The target is amicyanin from Rhodanobacter: MKKTMTLPNIRRYGMSCMTACLWLLSATFSVQASTPTQGVDISKMAFRPGDMTVKPGTKVTWTNRDQIPHTVTSKDKGGVLTSQGLDTGDSYSYTFTQPGDYVYFCTVHPFMIGVVHVRK

The starting binder is an antibody Fv: VH: EVQLVESGAEVKKPGASVKVSCKASGYNFNYGLIHWVRQAPGQRLEWMGWIIPLFDIAKYSQKFQDRVTITRDTSASTAYMELSSLRSEDTAIYYCARSGGFYPSRDEPLNFEDIDYWGQGTLVTVSS VL: QSALTQPASVSGSPGQSITISCTGTSSVIGAHNVLSWFQQHPGKAPKLMLYDGTKRFSGVSSRFSGSKSGNTASLTISGLQAEDEADYYCSSLASDPTVVFGGGTKLTVL

This is the structural model for those sequences.
């Protein structure tokens, strides 16, 4: 069951150029180093790559390219990877901060197994 | 290097059972699947089932589901196939084969059914 | 009867090209594109030649190529050599995640 959401636009602001400029300047002063990122494609009933090594602080994003749903779920009960069902084009992300080996699988297709190694 | 080494040939009488072992090396046994495929003399390949060693979950061909049991011992990196109530038509070579596991070199990952490495085969002869 | 249909035999002369077909239903071949080809010489275990329909496994000669159109996959062997004489099997994942092998094709090199 798919839901389409529409965001209502219910307010119009009277504009002050000085107020708008101050908001833009505040946004431009927010300089942060980008979070290291890595991608995993879910396609052809597999995690691609299925075995990866990242440093602590890396954000990993799984994207479903298959026409059937998948999950990204920790093997160990209570583990940190707990995606919802991912339809085609859906993504799930997690930022790994603690070193270790993180084994995960698809709960719909348990033969789909992956591992993220987090190493300094 | 990935290797699957099967147990030796067996001679059995009708009504007996046989258990063939398949020892894996060169990869993490838990992360791949082990398939069992048989081939009677002059006949086509027949898929019997697979096991996911990490979870101890097996799936069987409908033809064999009443007589076959696939198990594993993860501490020994070994899968087993047991076929019960043997008949003469069960005379065949029994192969184990893997799929789905990670390559040591991290080459392009294969799909679930991409059966890339095979054991040498175990001849089981059923005769009175 | 297999859900994947192959011709029982094909033959060719050295240097020729030959094609082996593998036909199934859309639930076996169709939209999933997950298909493998195996070569089996007498007395030997099968050897993976192609996967994902068209990709050559490590060490497989470029003389072997694959294609897929609708519910039919094809293995083409160009520059046929004596050592290509073997049985060839296609395989795919059925929708109930079981593995299906085709009935096999004996290739004879004359």
């Amino acid at each position: 069951m798919k839901k389409t959401m529409t965001l209502p636009n219910i307010r119009r602001y009277g504009m002050s150029c000085m107020t708008a400029c101050l908001w833009l300047l505040s946004a431009t002063f927010s300089v942060q180093a980008s979070t290291p990122t890595q991608g995993v494609d879910i396609s052809k009933m597999a995690f691609r790559p299925g075995d990866m090594t990242v440093k602590p602080g890396t954000k990993v994003t799984w994207t479903n390219r298959d026409q059937i749903p998948h999950t990204v779920t920790s093997k160990d009960k209570g583990g940190v990877l707990t995606s919802q069902g991912l339809d085609t084009g859906d993504s799930y992300s997690y930022t790994f901060t603690q070193p270790g080996d993180y084994v995960y699988f698809c709960t719909v297709h348990p033969f789909m197994i992956g591992v993220v190694h987090v190493r300094k | 290097e990935v290797q699957l080494v099967e147990s030796g040939a067996e001679v059995k009488k009708p009504g007996a059972s046989v258990k063939v072992s398949c020892k894996a090396s060169g990869y993490n046994f838990n992360y791949g699947l082990i398939h069992w495929v048989r081939q009677a003399p002059g006949q086509r390949l027949e898929w019997m089932g697979w096991i996911i060693p990490l979870f101890d979950i097996a799936k069987y061909s409908q033809k064999f589901q009443d007589r076959v049991t696939i198990t594993r011992d993860t501490s020994a990196s070994t899968a087993y196939m047991e076929l019960s109530s043997l008949r003469s038509e069960d005379t065949a070579i029994y192969y184990c084969a893997r799929s789905g596991g990670f390559y040591p070199s991290r080459d392009e990952p294969l799909n679930f059914e991409d059966i890339d490495y095979w054991g040498q085969g175990t001849l089981v002869t059923v005769s009175s | 009867q297999s859900a994947l249909t192959q011709p029982a035999s094909v033959s060719g002369s050295p240097g020729q090209s030959i094609t082996i077909s593998c036909t199934g239903t859309s639930s076996v071949i169709g939209a999933h594109n997950v298909l493998s080809w195996f070569q089996q010489h007498p007395g030997k275990a099968p050897k993976l030649m192609l996967y994902d329909g068209t990709k050559r496994f490590s060490g497989v000669s470029s003389r072997f190529s694959g294609s897929k159109s609708g519910n039919t996959a094809s293995l083409t062997i160009s520059g046929l050599q004596a050592e290509d004489e073997a049985d060839y099997y296609c395989s795919s994942l059925a929708s109930d995640p079981t593995v299906v092998f085709g009935g096999g094709t004996k290739l004879t090199v004359l």

The site combines a hydrophobic patch (target Val103, Phe105, Pro110, Phe111 and Ile113) with a more polar stretch from Lys44 to Asp51. Numbering is sequential along each chain. All structures and binding outcomes here are computed, with nothing measured in a lab.

The first trial combines heavy-chain Phe102Tyr, Leu110Phe and Phe112Leu. The original residues respectively lie against target Gly50, Asp51, Gly114 and Val115, graze Arg48, and touch Phe111. Is this variant worth pursuing? No, it is predicted to bind worse. Heavy-chain Tyr102 loses target Gly114, and heavy-chain Phe110 only brushes target Ala46, so the added bulk seems to buy little.

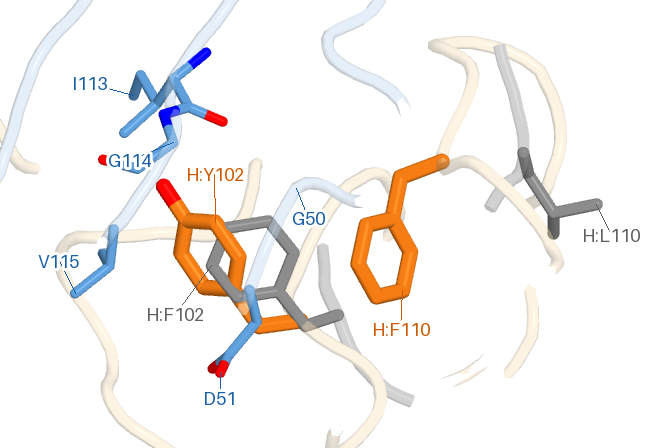
Heavy-chain Phe102Tyr and Leu110Phe, with old side chains gray, new ones orange, and target residues including Gly50 and Val115 blue. In every panel, a dashed line is a polar contact in that particular model; the text follows the consensus of the predictions, so the two can differ.

Next come heavy-chain Ser105Pro, at a position without steady contact, Leu110Val, near target Arg48, and Phe112Pro, on target Phe111. Is this variant at least as good as the start? Yes, it surpasses it in the prediction and is carried forward. Heavy-chain Val110 settles on target Ala46, heavy-chain Pro112 keeps target Phe111, and heavy-chain Asp107 reaches target Pro49. The prolines may stiffen CDR-H3 in a useful shape.

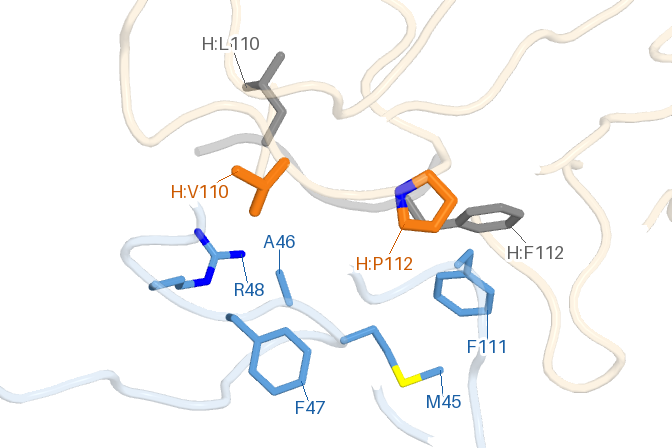
Heavy-chain Leu110Val and Phe112Pro with target Ala46, Arg48 and Phe111.

Heavy-chain Tyr31Asp, Ile52Asp and Phe102Tyr replace residues on target Val103, on Pro110 and Phe111, and around Gly50, while light-chain Asp52Tyr replaces the salt-bridge partner of target Lys44. Do they reduce affinity? Yes, predicted affinity drops sharply. The variant cannot be placed reliably, so its contacts are unknown, but burying two charges against hydrophobic surface is probably costly.

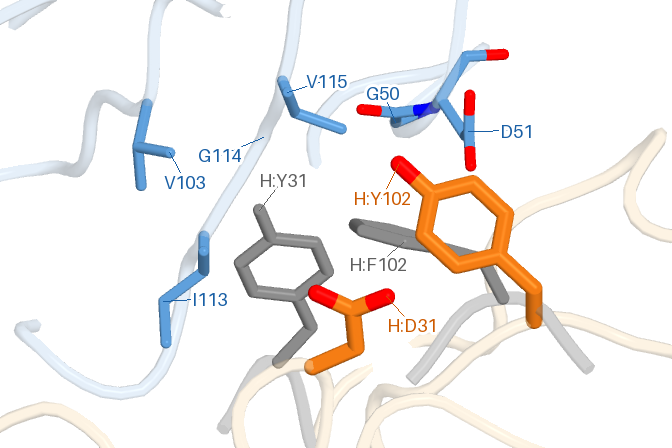
Heavy-chain Phe102Tyr and Tyr31Asp, laid onto the earlier design's pose, with target Gly50, Asp51 and Val103.

Heavy-chain Leu33Ser and light-chain Leu93Gln alter two leucines on target Phe111, and heavy-chain Leu54Tyr alters one on target Lys75 and Ile113. Does this compromise binding? Yes, modelled binding is far weaker. The tyrosine adds target Val103, but the serine only skims Phe111 and the glutamine lets go. Polar side chains likely make poor cover for that ring.

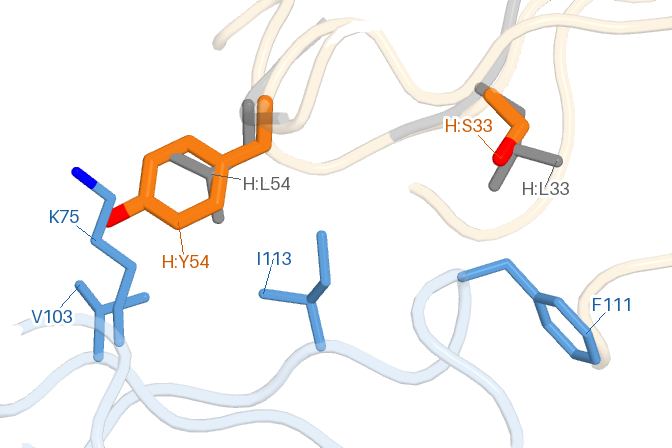
Heavy-chain Leu54Tyr and Leu33Ser with target Lys75, Val103, Phe111 and Ile113.

Heavy-chain Phe102Gly removes the ring lying on target Gly50 and Asp51, and light-chain Pro97Asn changes a neighbour of target Phe111. Heavy-chain Tyr103Leu and light-chain Gly30Ile change residues with no stable contact. Is this combination worth pursuing? Yes, it is predicted to bind better and becomes the best design so far.

Heavy-chain Leu103 takes over target Gly50 and Asp51 and also touches Ile113. Two hydrogen bonds appear: one between the backbones of heavy-chain Pro104 and target Gly50, another from light-chain Asn97 to the backbone of target Val108. Glycine may let CDR-H3 settle closer, though no single mutation can take the credit.

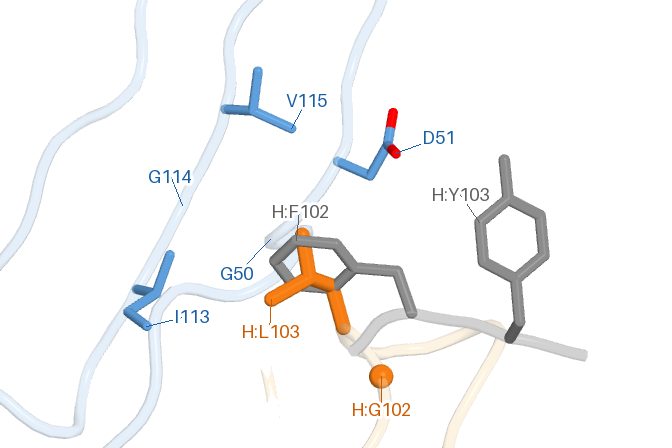
Heavy-chain Phe102Gly and Tyr103Leu with target Gly50, Asp51 and Ile113.

Heavy-chain Leu33Thr, Ile52Val and Phe55Leu shrink three side chains. The first two touch target Phe111, and the third meets Lys75, Phe105 and Ile113. Does the variant at least match the best design so far? Yes, its computed binding is better, and all three mutations stay. Heavy-chain Leu55 trades target Ile113 for Pro110, while heavy-chain Trp50 and Ile57 gain target Phe111 and Pro110 respectively. Smaller side chains plausibly let their neighbours close in.

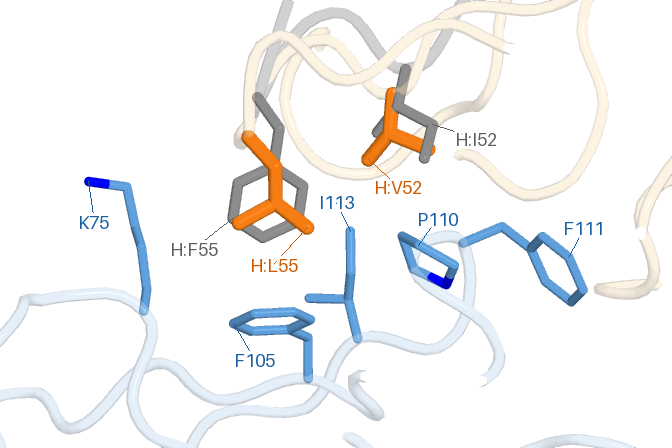
Heavy-chain Phe55Leu and Ile52Val with target Phe105, Pro110 and Phe111.

Light-chain Asp52Glu and Lys55Phe change residues near target Lys44, and light-chain Asn97Phe replaces the hydrogen-bond partner of target Val108. Does affinity fall? Yes, it is expected to decrease. The ring at light-chain 97 touches target Met45, His109 and Phe111, but the hydrogen bond goes, and light-chain Leu93 leaves target Phe111. These losses may outweigh relieving the repulsion between two lysines.

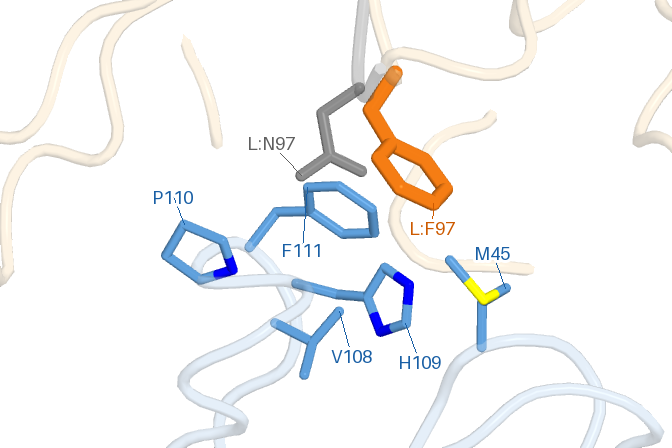
Light-chain Asn97Phe with target Met45, Val108, His109 and Phe111.

Another trial makes heavy-chain Asn30Ile, Thr33Ile, Pro104Leu and Pro112Glu. In order, the old residues graze target Ile113, graze Phe111, hydrogen-bond to Gly50 and rest on Phe111. Is binding compromised? Yes, severely, according to the prediction. Heavy-chain Leu104 loses its hold, and heavy-chain Glu112 meets target Met112 instead of Phe111. Removing both prolines probably unsettles the loop, and a charge is ill suited to the patch.

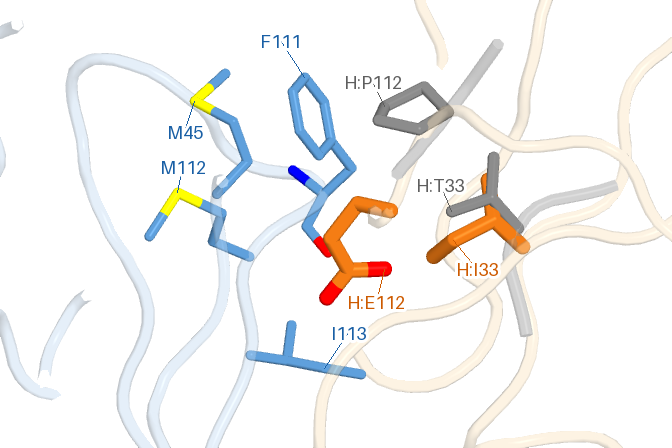
Heavy-chain Pro112Glu and Thr33Ile with target Phe111 and Met112, the old binder laid onto the new pose.

Heavy-chain Leu55Val shortens a residue on target Lys75, Phe105 and Pro110. It comes with heavy-chain Pro105Arg, on target Pro49, and light-chain Asn97Gly, at the bond to target Val108. Is this one worth pursuing? No, predicted binding is worse. The valine keeps only target Phe105, the arginine just brushes Asp51, and the Val108 bond disappears. A new hydrogen bond from light-chain Ser95 to target His109 apparently cannot compensate.

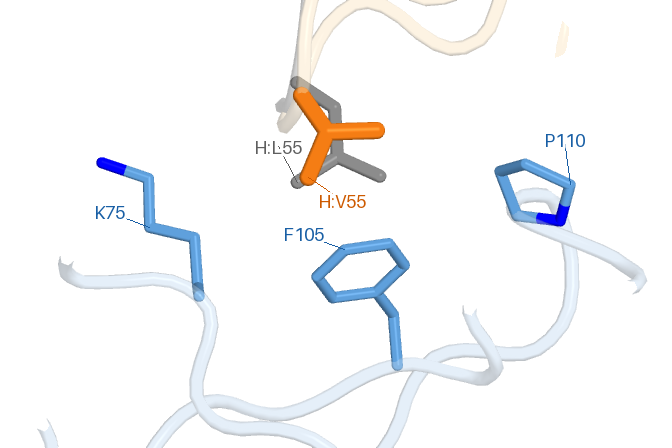
Heavy-chain Leu55Val with target Lys75, Phe105 and Pro110.

Heavy-chain Trp50His changes a ring on target Phe111, and heavy-chain Leu103Tyr changes the residue spanning target Gly50, Asp51, Ile113 and Val115. Light-chain Asn33Gln sits outside the steady contacts. Does this variant clear the bar set by the best design so far? No, it falls far short in the model. The histidine hardly reaches target Phe111, the tyrosine loses Ile113, and the backbone bond to Gly50 breaks. The bulkier tyrosine may push the loop away.

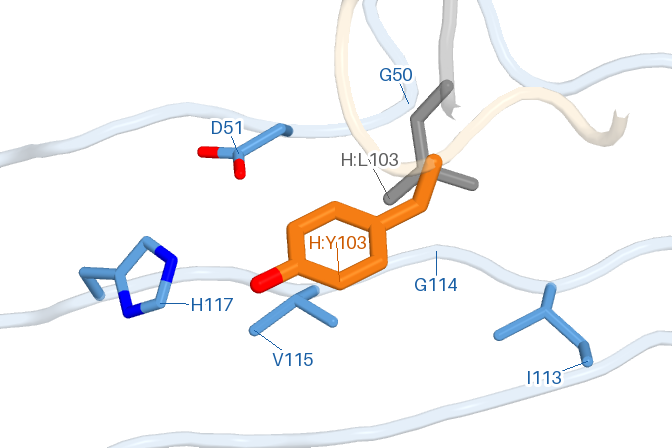
Heavy-chain Leu103Tyr with target Gly50, Asp51, Ile113 and Val115.

Heavy-chain Ile57Met, on target Pro110, is joined by light-chain Asn33Thr, out of contact, Val34Ala, beside target Met45, and Asn97Asp, at the bond to target Val108. Do these reduce affinity? Yes, computed affinity falls a long way. The methionine keeps its contact, but the alanine makes none and the aspartate loses the hydrogen bond. One likely reason is that aspartate, unlike asparagine, cannot donate a side-chain hydrogen bond to a backbone carbonyl.

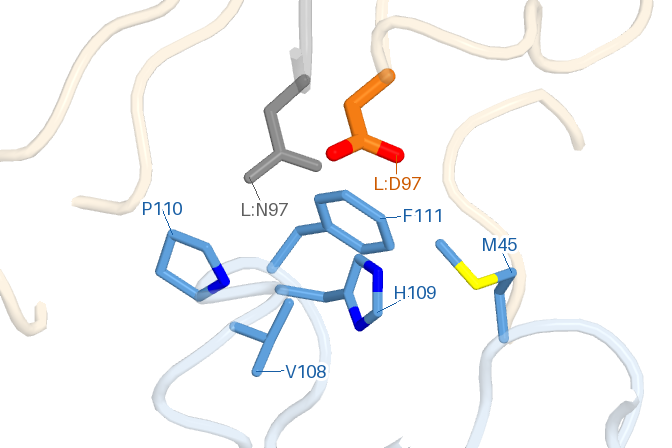
Light-chain Asn97Asp with target Val108, His109 and Phe111.

Heavy-chain Val52Ile and Leu54Phe enlarge residues on the hydrophobic patch, while heavy-chain Pro104Val and Asn111Phe replace residues bonded to the backbones of target Gly50 and Lys44. Does this compromise binding? Yes, it is predicted to be much worse. The new rings find contacts, including target Val103 and Met45, but both hydrogen bonds vanish and heavy-chain Tyr31 and Trp50 come off the patch. Extra hydrophobic bulk seems a poor exchange for that fit.

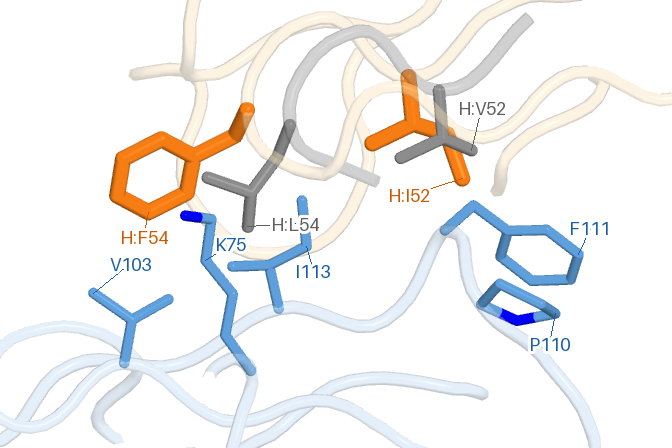
Heavy-chain Leu54Phe and Val52Ile with target Val103, Pro110, Phe111 and Ile113.

Heavy-chain Leu54Phe and Leu103Ile change two leucines touching target Ile113, and light-chain Asp52Glu lengthens a residue grazing target Lys44. Is this variant worth pursuing? No, its modelled binding is weaker. The glutamate forms salt bridges with target Lys44 and Arg48, yet heavy-chain Ile103 and Tyr31 both lose target Ile113. Close packing may matter more here than added charge pairs.

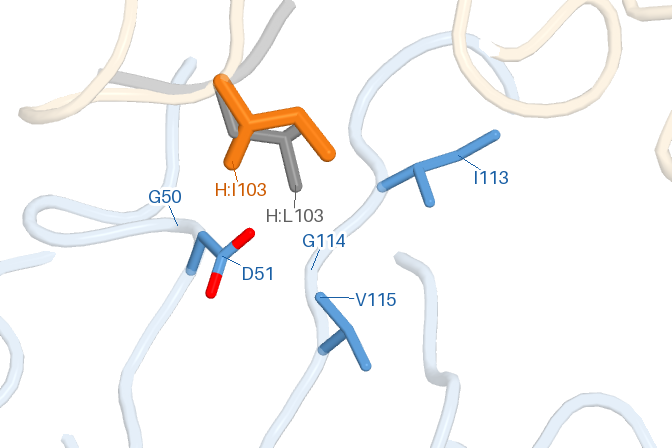
Heavy-chain Leu103Ile with target Gly50, Asp51, Ile113 and Val115.

Heavy-chain Tyr31Ala removes a ring on target Ile113, heavy-chain Val52Met lengthens a residue on target Pro110 and Phe111, and heavy-chain Arg106Tyr changes one with no lasting contact. Does the variant measure up to the best design so far? No, the prediction puts it far below. No dependable pose emerges, so contacts cannot explain the drop.

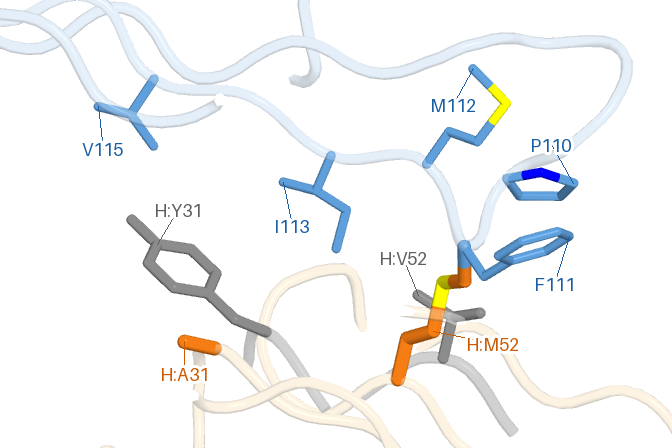
Heavy-chain Val52Met and Tyr31Ala with target Pro110, Phe111 and Ile113.

The overall best comes from the sixth trial and also carries the mutations of the second and fifth. It has a confidently modelled interface and is predicted to bind far better than the start: VH: EVQLVESGAEVKKPGASVKVSCKASGYNFNYGTIHWVRQAPGQRLEWMGWIVPLLDIAKYSQKFQDRVTITRDTSASTAYMELSSLRSEDTAIYYCARSGGGLPPRDEPVNPEDIDYWGQGTLVTVSS VL: QSALTQPASVSGSPGQSITISCTGTSSVIIAHNVLSWFQQHPGKAPKLMLYDGTKRFSGVSSRFSGSKSGNTASLTISGLQAEDEADYYCSSLASDNTVVFGGGTKLTVL

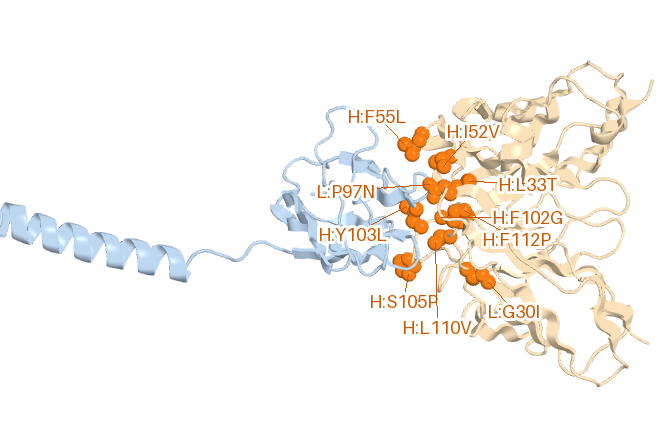
The final complex, with the target pale blue, the binder pale orange, and side chains that differ from the start as orange spheres.

So what does this target want? Because mutations come in groups, each preference is an inference. The predictions favor close, nonpolar cover for target Pro110 and Phe111, supplied by heavy-chain Trp50, Val52, Leu55, Ile57 and Pro112 and light-chain Leu93. At target Ile113 they favor the ring of heavy-chain Tyr31 and leucines at heavy-chain 54 and 103.

They also favor hydrogen bonds to the target's backbone: heavy-chain Pro104 to Gly50, from a loop containing glycine and several prolines; heavy-chain Asn111 to Lys44; and light-chain Asn97 to Val108. Heavy-chain Glu108 adds a salt bridge with target Arg48. Predicted binding suffers in variants that put charges on the hydrophobic patch, place aromatic rings at heavy-chain 54 or 103, or give up heavy-chain Pro104 or light-chain Asn97.